# Fitting an antibody around a tyrosine on an Enterococcus protein

Let's begin with a tyrosine. It sits in a loop of our target, a DUF771 domain-containing protein from Enterococcus, and both chains of our antibody Fv reach toward it. Around it lie two more tyrosines, a proline, several charged side chains and part of a helix. The structures here are predicted, and every outcome is computed from them rather than measured.

Here is the target: MATQQIEAKVTIDIPDNLILVERVRLKELEDKEFAGQTFTMKDFSARANRSSTWLKDNILNNPSLIKKLDVENGGWVYYPYSQSDRWLFKSQGLIEFIDNELWKYLRRET

And here is the starting antibody: VH: QVQLQESGPGLVKPSQTLSLTCSFSGFSLTTFNVLYGWIRQPSGKGLEWLAYIDYEDEKYYNPSLKSRLTISKDTSKNQVSLKITSVTAADTAVYFCARARLGSLDYWGQGTLVTVSS VL: DIQMTQSTSSLSASVGDRVTITCRASQRLDNFLAWYQQKPGKAVKLLIYYVATLRSGVPSRFSGSGSGTDYTLTISSLQQEDFATYFCQQQYNKSPTFGQGTKLEIK

Computed backbone of the complex, before any changes:
């Protein structure tokens, strides 16, 4: 029994709200979107779905984390000097922390 | 490696203006949430904060001395300067520059003695 | 402004002793309290920031604690190089103030 093959042209419509991009180019655009950007405590709180008090108590003022998170040690937190200063974060490091590390601290609540 | 070095006149006559310069190396003066400042210590006495200038050039002065103090920052030279006008013998002290971050003064210069004497 | 009080101006102790130095603020500081060591002829050295966080390179025998208005620096086993003057300092605002210092002397 011989195998038969048919060549066909198929048109696939791309919805108006979508475009085709190369995987490498998409990565490049995503990296540029956040390059050099700083986030605030409001951004961190919204992305983590936790209050600023919780984030300070469990993450930012955690003595075991402060050195690692400090920008001078390759971290992503510009720690405030005084109570009145803004909390500022490197965007890429904050996003990576939320994706890869935050879950470790959420477990302690259960 | 972060380093701070004070430069000052050593001896100043009463009523003159005292000028101090701090040279910084090993970091940029534009890093977020970093302040640069001056602290003095009269012989056998405690530490007295004089002024800060922050990464955005906002200035903060000791209220008791504010009318006599001017702090400035030159990021191209990596220098922070302090002027104290109308000096008296009460201004004789060791003057330190320092970097402030993380709720602390994490780097201090060695200090420079300034004597006010006729 | 915020007053910082170190009620003890000097302490005598021997090598190996556990030493506690106290500091009181005129208002709550939250997390903005630091400790410094000063030796004659040496640069001032930051020991502890944010109440209890030990600066890199500072020996683990140093520790800080406290909250509200009352703070302590503890040296768990005093060494010869620890004889110095210790200052607390608030940075709750951008008008920092220092305690008057506690001189730790050889008994």
């Amino acid at each position: 029994m011989a195998t038969q093959q048919i060549e066909a042209k198929v048109t696939i419509d791309i919805p108006d709200n979508l475009i085709l991009v190369e995987r490498v180019r998409l990565k490049e655009l995503e990296d540029k979107e956040f390059a050099g950007q700083t986030f605030t405590m409001k951004d961190f709180s919204a992305r983590a779905n936790r209050s600023s008090t919780w984030l300070k108590d469990n993450i930012l003022n955690n003595p075991s984390l402060i050195k690692k998170l400090d920008v001078e040690n390759g971290g992503w937190v510009y720690y405030p000097y005084s109570q009145s200063d803004r909390w500022l974060f490197k965007s890429q490091g904050l996003i990576e922390f939320i994706d890869n590390e935050l879950w470790k601290y959420l477990r302690r609540e259960t | 490696q972060v380093q701070l070095q004070e430069s000052g006149p050593g001896l100043v006559k009463p009523s003159q203006t005292l000028s101090l310069t701090c040279s910084f190396s090993g970091f940029s003066l534009t890093t977020f949430n970093v302040l640069y400042g001056w602290i003095r210590q009269p012989s056998g006495k405690g530490l007295e904060w004089l002024a800060y200038i922050d990464y955005e050039d906002e200035k903060y002065y000791n209220p008791s001395l504010k009318s006599r103090l001017t702090i400035s920052k030159d990021t191209s030279k990596n220098q922070v300067s302090l002027k104290i006008t109308s000096v008296t013998a009460a201004d004789t002290a060791v003057y330190f520059c320092a970097r402030a971050r993380l709720g602390s003064l994490d780097y201090w210069g060695q200090g420079t003695l300034v004597t006010v004497s006729s | 402004d915020i007053q910082m009080t170190q009620s003890t101006s000097s302490l005598s102790a021997s090598v190996g002793d556990r030493v506690t130095i106290t500091c009181r603020a005129s208002q709550r500081l939250d997390n903005f309290l630091a400790w410094y060591q000063q030796k004659p002829g040496k640069a001032v050295k930051l020991l502890i920031y944010y109440v209890a966080t030990l600066r890199s390179g500072v020996p683990s025998r140093f520790s800080g604690s406290g909250s509200g208005t009352d703070y302590t620096l503890t040296i768990s086993s005093l060494q010869q190089e620890d004889f110095a003057t210790y200052f607390c300092q608030q940075q709750y605002n951008k008008s920092p103030t220092f305690g008057q210092g506690t001189k730790l002397e050889i008994k």

Our tyrosine is target Y81. Antibody residues carry H: for the heavy chain or L: for the light chain, and target residues carry no prefix. Numbering runs sequentially along each chain. We judge each swap against the template, the best design so far, which changes only when a design outranks it.

## 1. H:S104F

We start in CDR-H3 with H:S104F, and the design ranks far lower. The serine has no consistent contact with the target, yet with phenylalanine there, the complex can no longer be modelled reliably. Perhaps the large ring disturbs the shape of CDR-H3, whose other residues do meet the target.

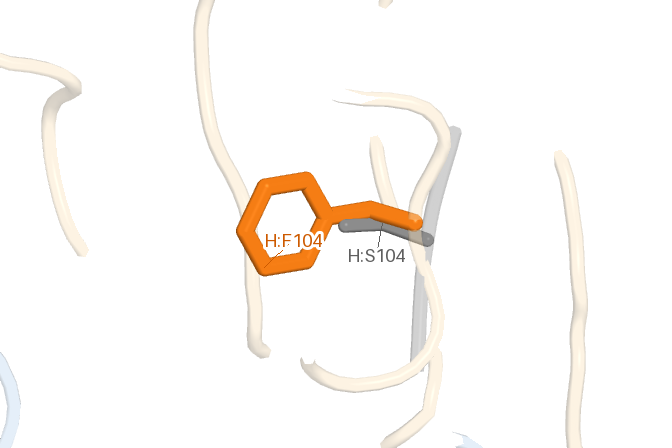
The H:S104F swap, old side chain in gray and new in orange, with no target residue (otherwise blue) near enough to draw. The close-ups each come from a single predicted structure, whose polar contacts are dashed; a bond that most other predictions lack is treated as absent in the text.

## 2. L:F32T

Over in CDR-L1, L:F32T leaves predicted affinity about the same. The phenylalanine lies against target Y81, S82 and Q83, while the smaller threonine reaches only Q83. Meanwhile L:Y92 trades its contacts with Q83 for a backbone hydrogen bond to S82, which may offset the loss. The template keeps phenylalanine.

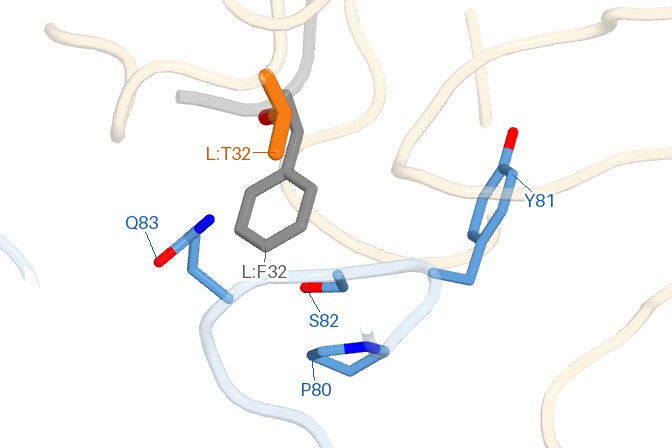
L:F32T beside target P80, Y81, S82 and Q83.

## 3. H:L102I

H:L102I, in CDR-H3, is predicted to boost binding, and it enters the template. Leucine rests against target D70 and Y79, and isoleucine, in this model, against Y79 alone, so added contact doesn't explain the gain. Isoleucine is the same size but branches closer to the backbone, which might steady the loop or suit the tyrosine ring better.

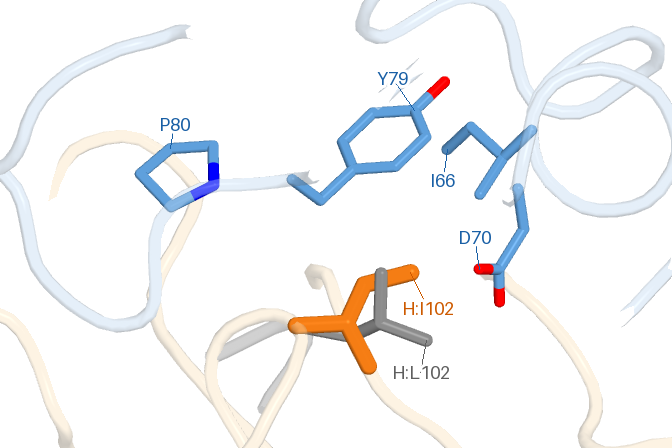
H:L102I with target I66, D70, Y79 and P80.

## 4. L:F32W

With a larger ring in CDR-L1, L:F32W is expected to be a weaker binder, so we leave it behind. Tryptophan keeps phenylalanine's contacts with target Y81, S82 and Q83, adds P80, and hydrogen bonds to Q83. H:N33 also gains contact with P80.

But look next door: L:Y50 loses its contact with target Y79 and its hydrogen bond to the P80 backbone. The extra bulk may cost the neighbors more than it brings in.

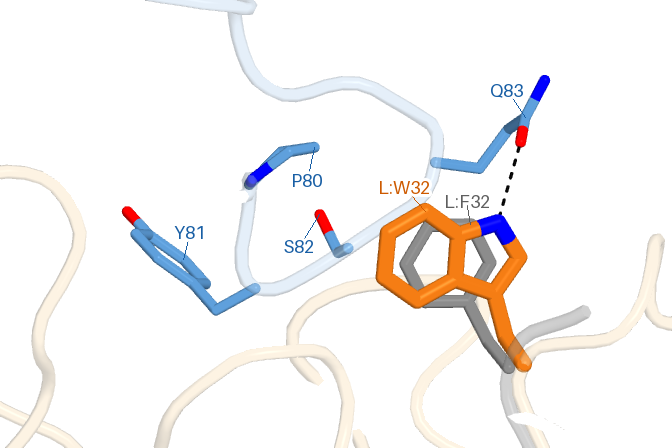
L:F32W against the target loop from P80 to Q83.

## 5. H:N33I

The CDR-H1 swap H:N33I is predicted to be harmless, with no real gain. Asparagine hydrogen bonds to the backbone of target Y78 and R86. Isoleucine's side chain can't do that, and leans against Y78 instead. Nonpolar contact seems to make up for the lost bonds, and asparagine stays.

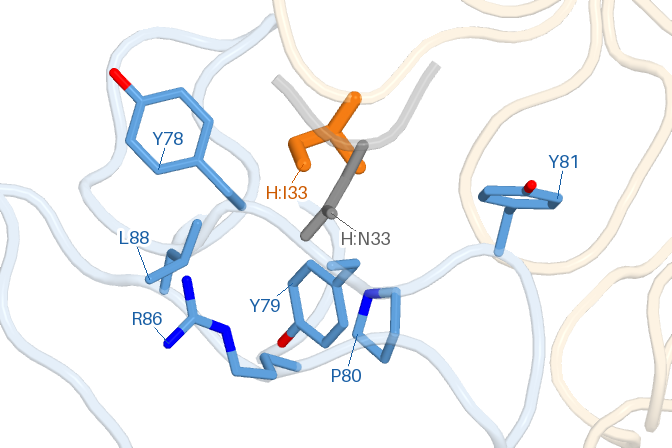
H:N33I among target Y78, Y79, P80, Y81, R86 and L88.

## 6. L:N93T

Now to CDR-L3, where L:N93T ranks higher and becomes the template. Asparagine and threonine both only graze target S82, so the contacts offer no explanation. One possibility is that the branched threonine favors a loop shape that suits L:Y92 and L:K94, which engage the target on either side of it.

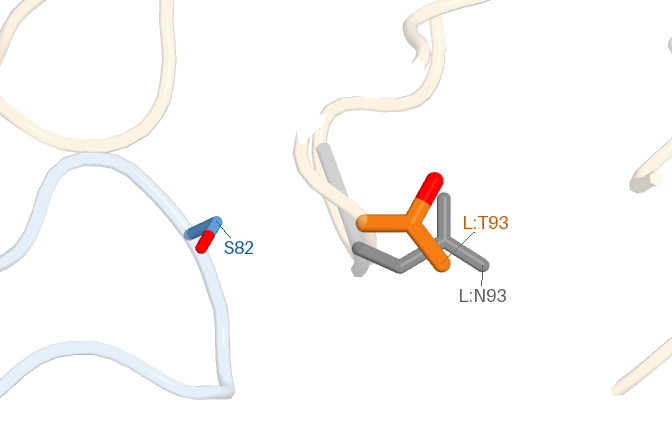
L:N93T near target S82.

## 7. H:V34E

Predicted affinity is lower with H:V34E, in CDR-H1. Valine just brushes target Y81, whereas glutamate brings a negative charge close to target E72. H:R101 also stops nestling against E72, and H:F32 loses contact with target T38. Repulsion between the two acids is a plausible cause, and we keep valine.

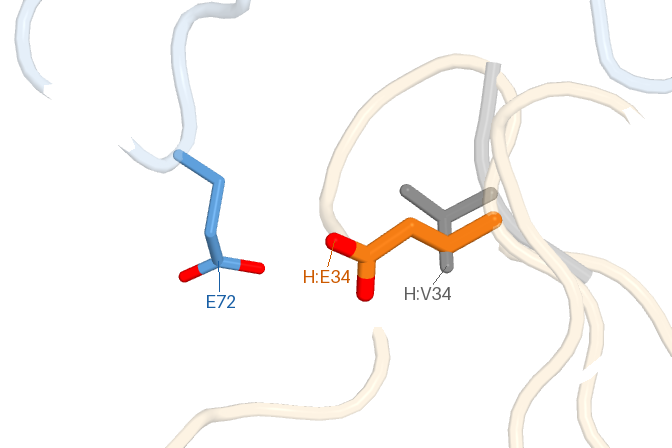
H:V34E and target E72.

## 8. L:K94W

L:K94W, in CDR-L3, is predicted to be very harmful. In the template, this lysine lies along target Y81, hydrogen bonds to S84 and forms a salt bridge with D85. Tryptophan yields no trustworthy model of the complex. We can only infer that a rigid, uncharged ring is a poor substitute for a flexible chain with a charged tip. Lysine stays.

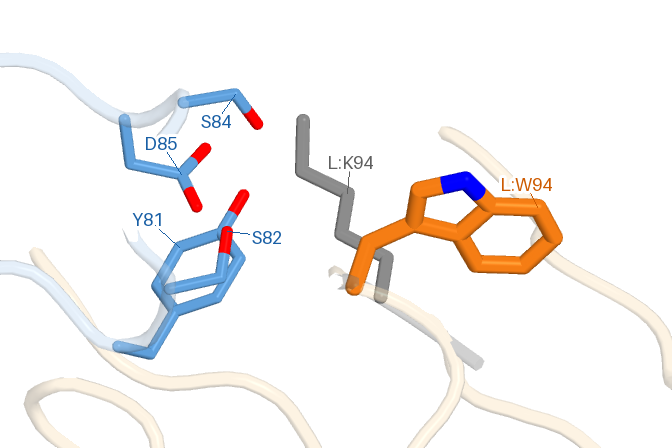
L:K94W laid onto the template's pose, with target Y81, S82, S84 and D85.

## 9. L:T53V

In CDR-L2, L:T53V is expected to give a stronger binder, and we carry it forward. Threonine touches I66 and K67 on the target helix, while valine touches only K67. The swap replaces a hydroxyl with a methyl and keeps nearly the same shape. A fully nonpolar side chain may sit more comfortably against the hydrocarbon stretch of that lysine.

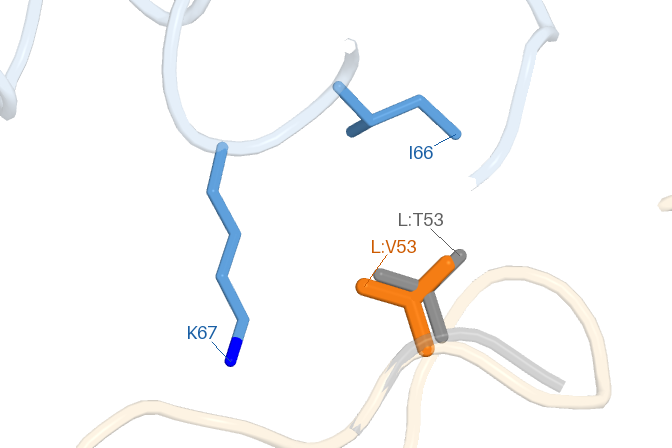
L:T53V next to target I66 and K67.

## 10. L:F32Y

Back in CDR-L1, L:F32Y ranks level with the template, which is unchanged. Tyrosine meets target Y81, S82 and Q83, just as phenylalanine does. There appears to be room for the added hydroxyl, but it finds no hydrogen bond partner on the target.

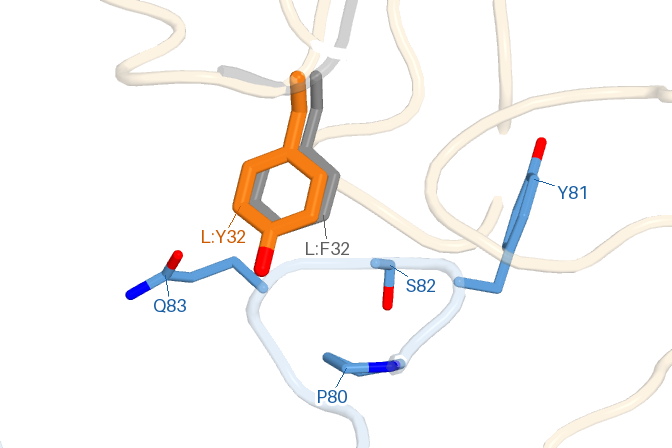
L:F32Y alongside target P80, Y81, S82 and Q83.

## 11. H:Y55V

H:Y55V, in CDR-H2, makes little difference to predicted binding and isn't adopted. Tyrosine hydrogen bonds to target R86, and valine makes no lasting contact at all. That bond looks dispensable, perhaps because neighboring H:E56 can hold the same arginine through a salt bridge.

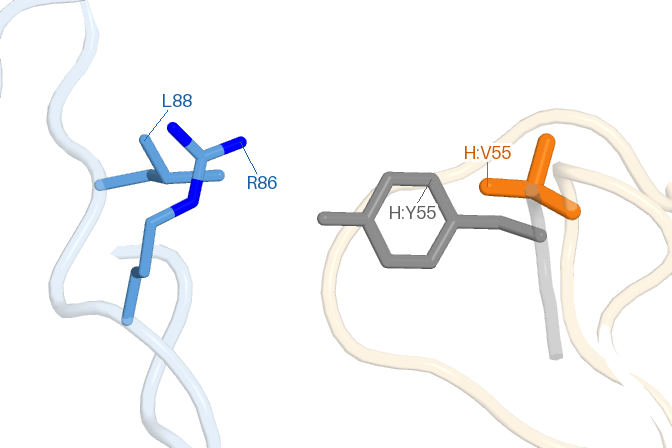
H:Y55V with target R86 and L88.

## 12. L:Y49W

The framework swap L:Y49W is predicted to diminish binding sharply. Tyrosine only skims target I66 and K67. Tryptophan presses against I66, and L:K94 picks up a hydrogen bond to target S84.

In CDR-H3, however, H:I102 loses the contact it makes with target D70 in this template, and H:G103 loses its backbone hydrogen bond to P80. The bigger ring may push that loop out of place, so tyrosine stays.

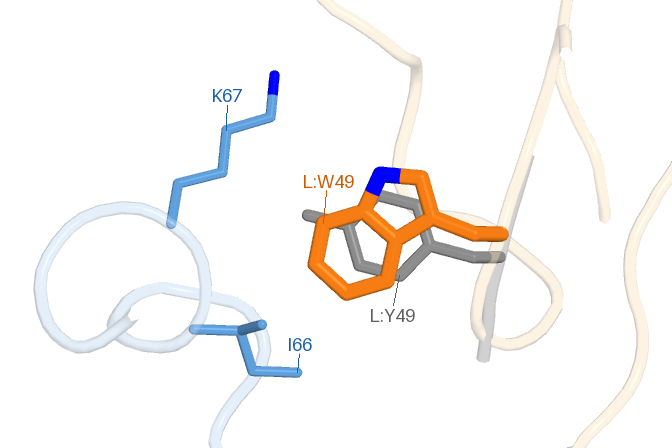
L:Y49W beside target I66 and K67.

## 13. L:Y50F

One position along, in CDR-L2, L:Y50F is predicted to be neutral. Both rings contact target I66 and Y79, but phenylalanine lacks the hydroxyl that bonds to the P80 backbone. This suggests that the hydroxyl adds little overall, perhaps because it must give up water to make that bond. The template retains tyrosine.

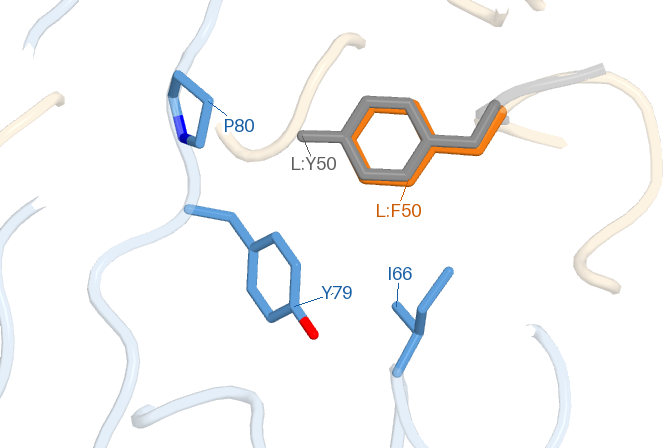
L:Y50F with target I66, Y79 and P80.

## 14. L:Q91Y

With L:Q91Y in CDR-L3, predicted affinity is far lower, and the swap is dropped. Glutamine sits directly against target Y81, while the tyrosine design can't be placed on the target with any certainty. A reasonable guess is that another ring crowds the space Y81 needs.

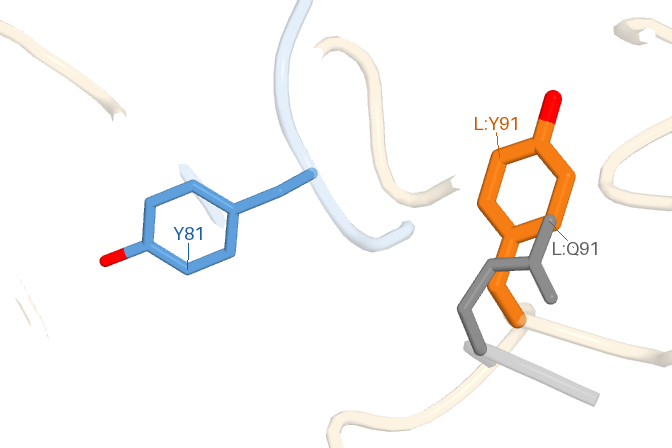
L:Q91Y and target Y81.

## 15. H:D106N

H:D106N, in CDR-H3, ranks lower. Aspartate sits near the like charge of target E72, and asparagine removes that charge while making only glancing contact. L:Q91 also gains a hydrogen bond to the target Y81 backbone.

Yet H:I102 loses target D70, and both H:G103 and L:Y50 lose their hydrogen bonds to the P80 backbone. The aspartate may help organize CDR-H3, a role that could outweigh any repulsion. We keep it.

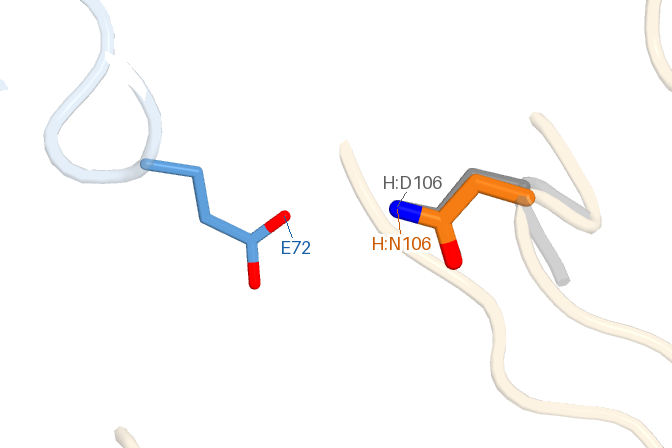
H:D106N near target E72.

## 16. H:L35A

Shortening a CDR-H1 side chain with H:L35A is predicted to be helpful, and this design becomes the template. Alanine contacts target Y81, as leucine does, but now H:D54 also reaches that tyrosine and hydrogen bonds to it. H:N33 gains contact with target P80.

In exchange, L:F32 lets go of Y81, L:Y50 loses its bond to the P80 backbone, and L:K94 loses its salt bridge with D85. The smaller side chain seems to let Y81 settle toward the heavy chain.

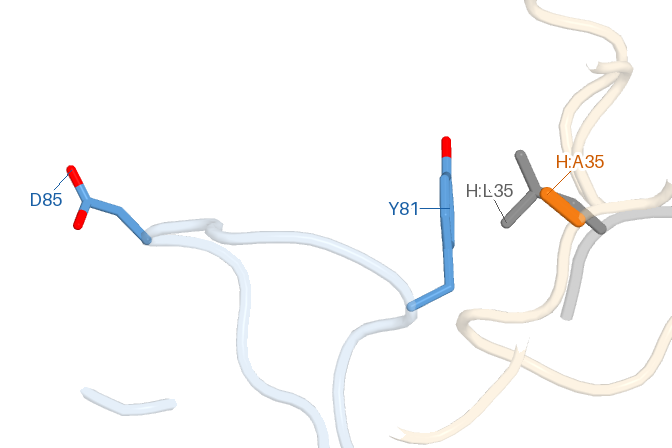
H:L35A with target Y81 and D85.

## 17. L:F32V

L:F32V, in CDR-L1, is predicted to diminish binding, so phenylalanine remains. The ring now touches target S82 and Q83, and valine reaches only Q83. L:K94 loses a hydrogen bond to S82. Several new contacts apparently fail to compensate: H:G103 with the target Y81 backbone, L:Y50 with N61, and L:V53 with I66.

Remember that threonine, of similar size, is tolerated here in an earlier template, so losing the ring can't be the whole story. Either threonine's hydroxyl or the changed template could account for the difference.

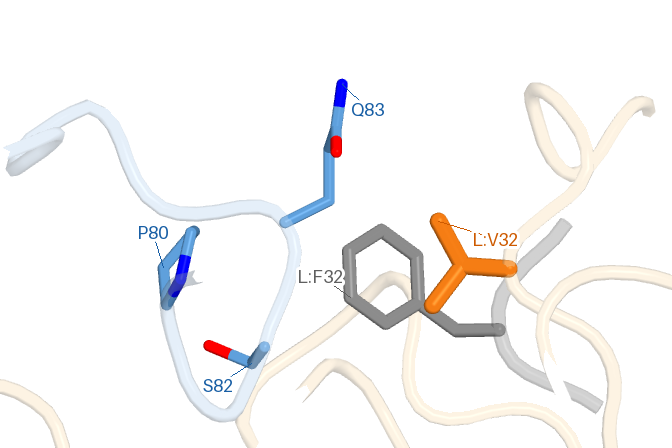
L:F32V beside target P80, S82 and Q83.

## What this target wants

The best design is design 16, carrying H:L35A/H:L102I/L:T53V/L:N93T. It ranks far higher than the start, and its interface is predicted with confidence.

Here is its sequence: VH: QVQLQESGPGLVKPSQTLSLTCSFSGFSLTTFNVAYGWIRQPSGKGLEWLAYIDYEDEKYYNPSLKSRLTISKDTSKNQVSLKITSVTAADTAVYFCARARIGSLDYWGQGTLVTVSS VL: DIQMTQSTSSLSASVGDRVTITCRASQRLDNFLAWYQQKPGKAVKLLIYYVAVLRSGVPSRFSGSGSGTDYTLTISSLQQEDFATYFCQQQYTKSPTFGQGTKLEIK

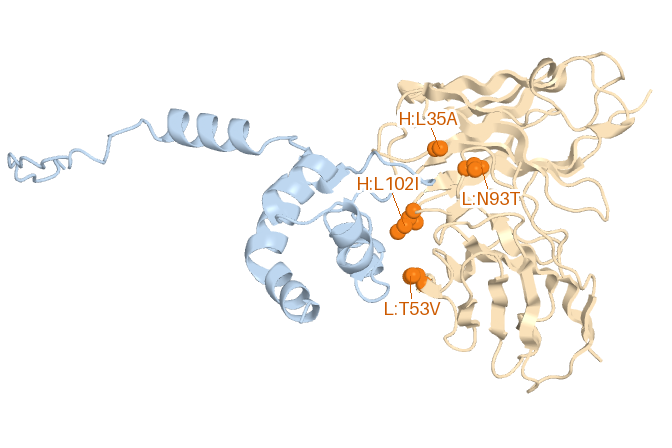
The whole final complex, target in pale blue and antibody in pale orange, with side chains that differ from the start as orange spheres.

So we return to target Y81, now surrounded by H:A35, H:D54, H:A100, L:Q91 and L:K94. The predictions favor a small side chain at H:35, apparently leaving room for H:D54 to bond with the tyrosine. They also favor flexible, polar glutamine and lysine at L:91 and L:94 over the aromatic rings tried. Further along that target loop, at S82 and Q83, phenylalanine or tyrosine suits L:32, and threonine is preferred at L:93 for reasons the contacts don't reveal.

Elsewhere, the models pair acidic target D70 and E72 with H:R101, E72 also with H:R99, and R86 with H:E56, while H:F32 covers T38, Y78 and L88. None of these antibody residues is tested by a swap. Branched nonpolar side chains are favored at two spots, with isoleucine at H:102 against target Y79 and valine at L:53 against K67. The side-chain hydrogen bonds at H:33, H:55 and L:50 each look negotiable.

What should we avoid? The predictions argue against an acid at H:34, near target E72, but also against replacing the existing acid at H:106 with asparagine. Above all, they disfavor added aromatic bulk at H:104, L:49, L:91 and L:94, and, less severely, tryptophan at L:32. They favor compact swaps that leave the neighboring loops, and the target's tyrosine, room to fit.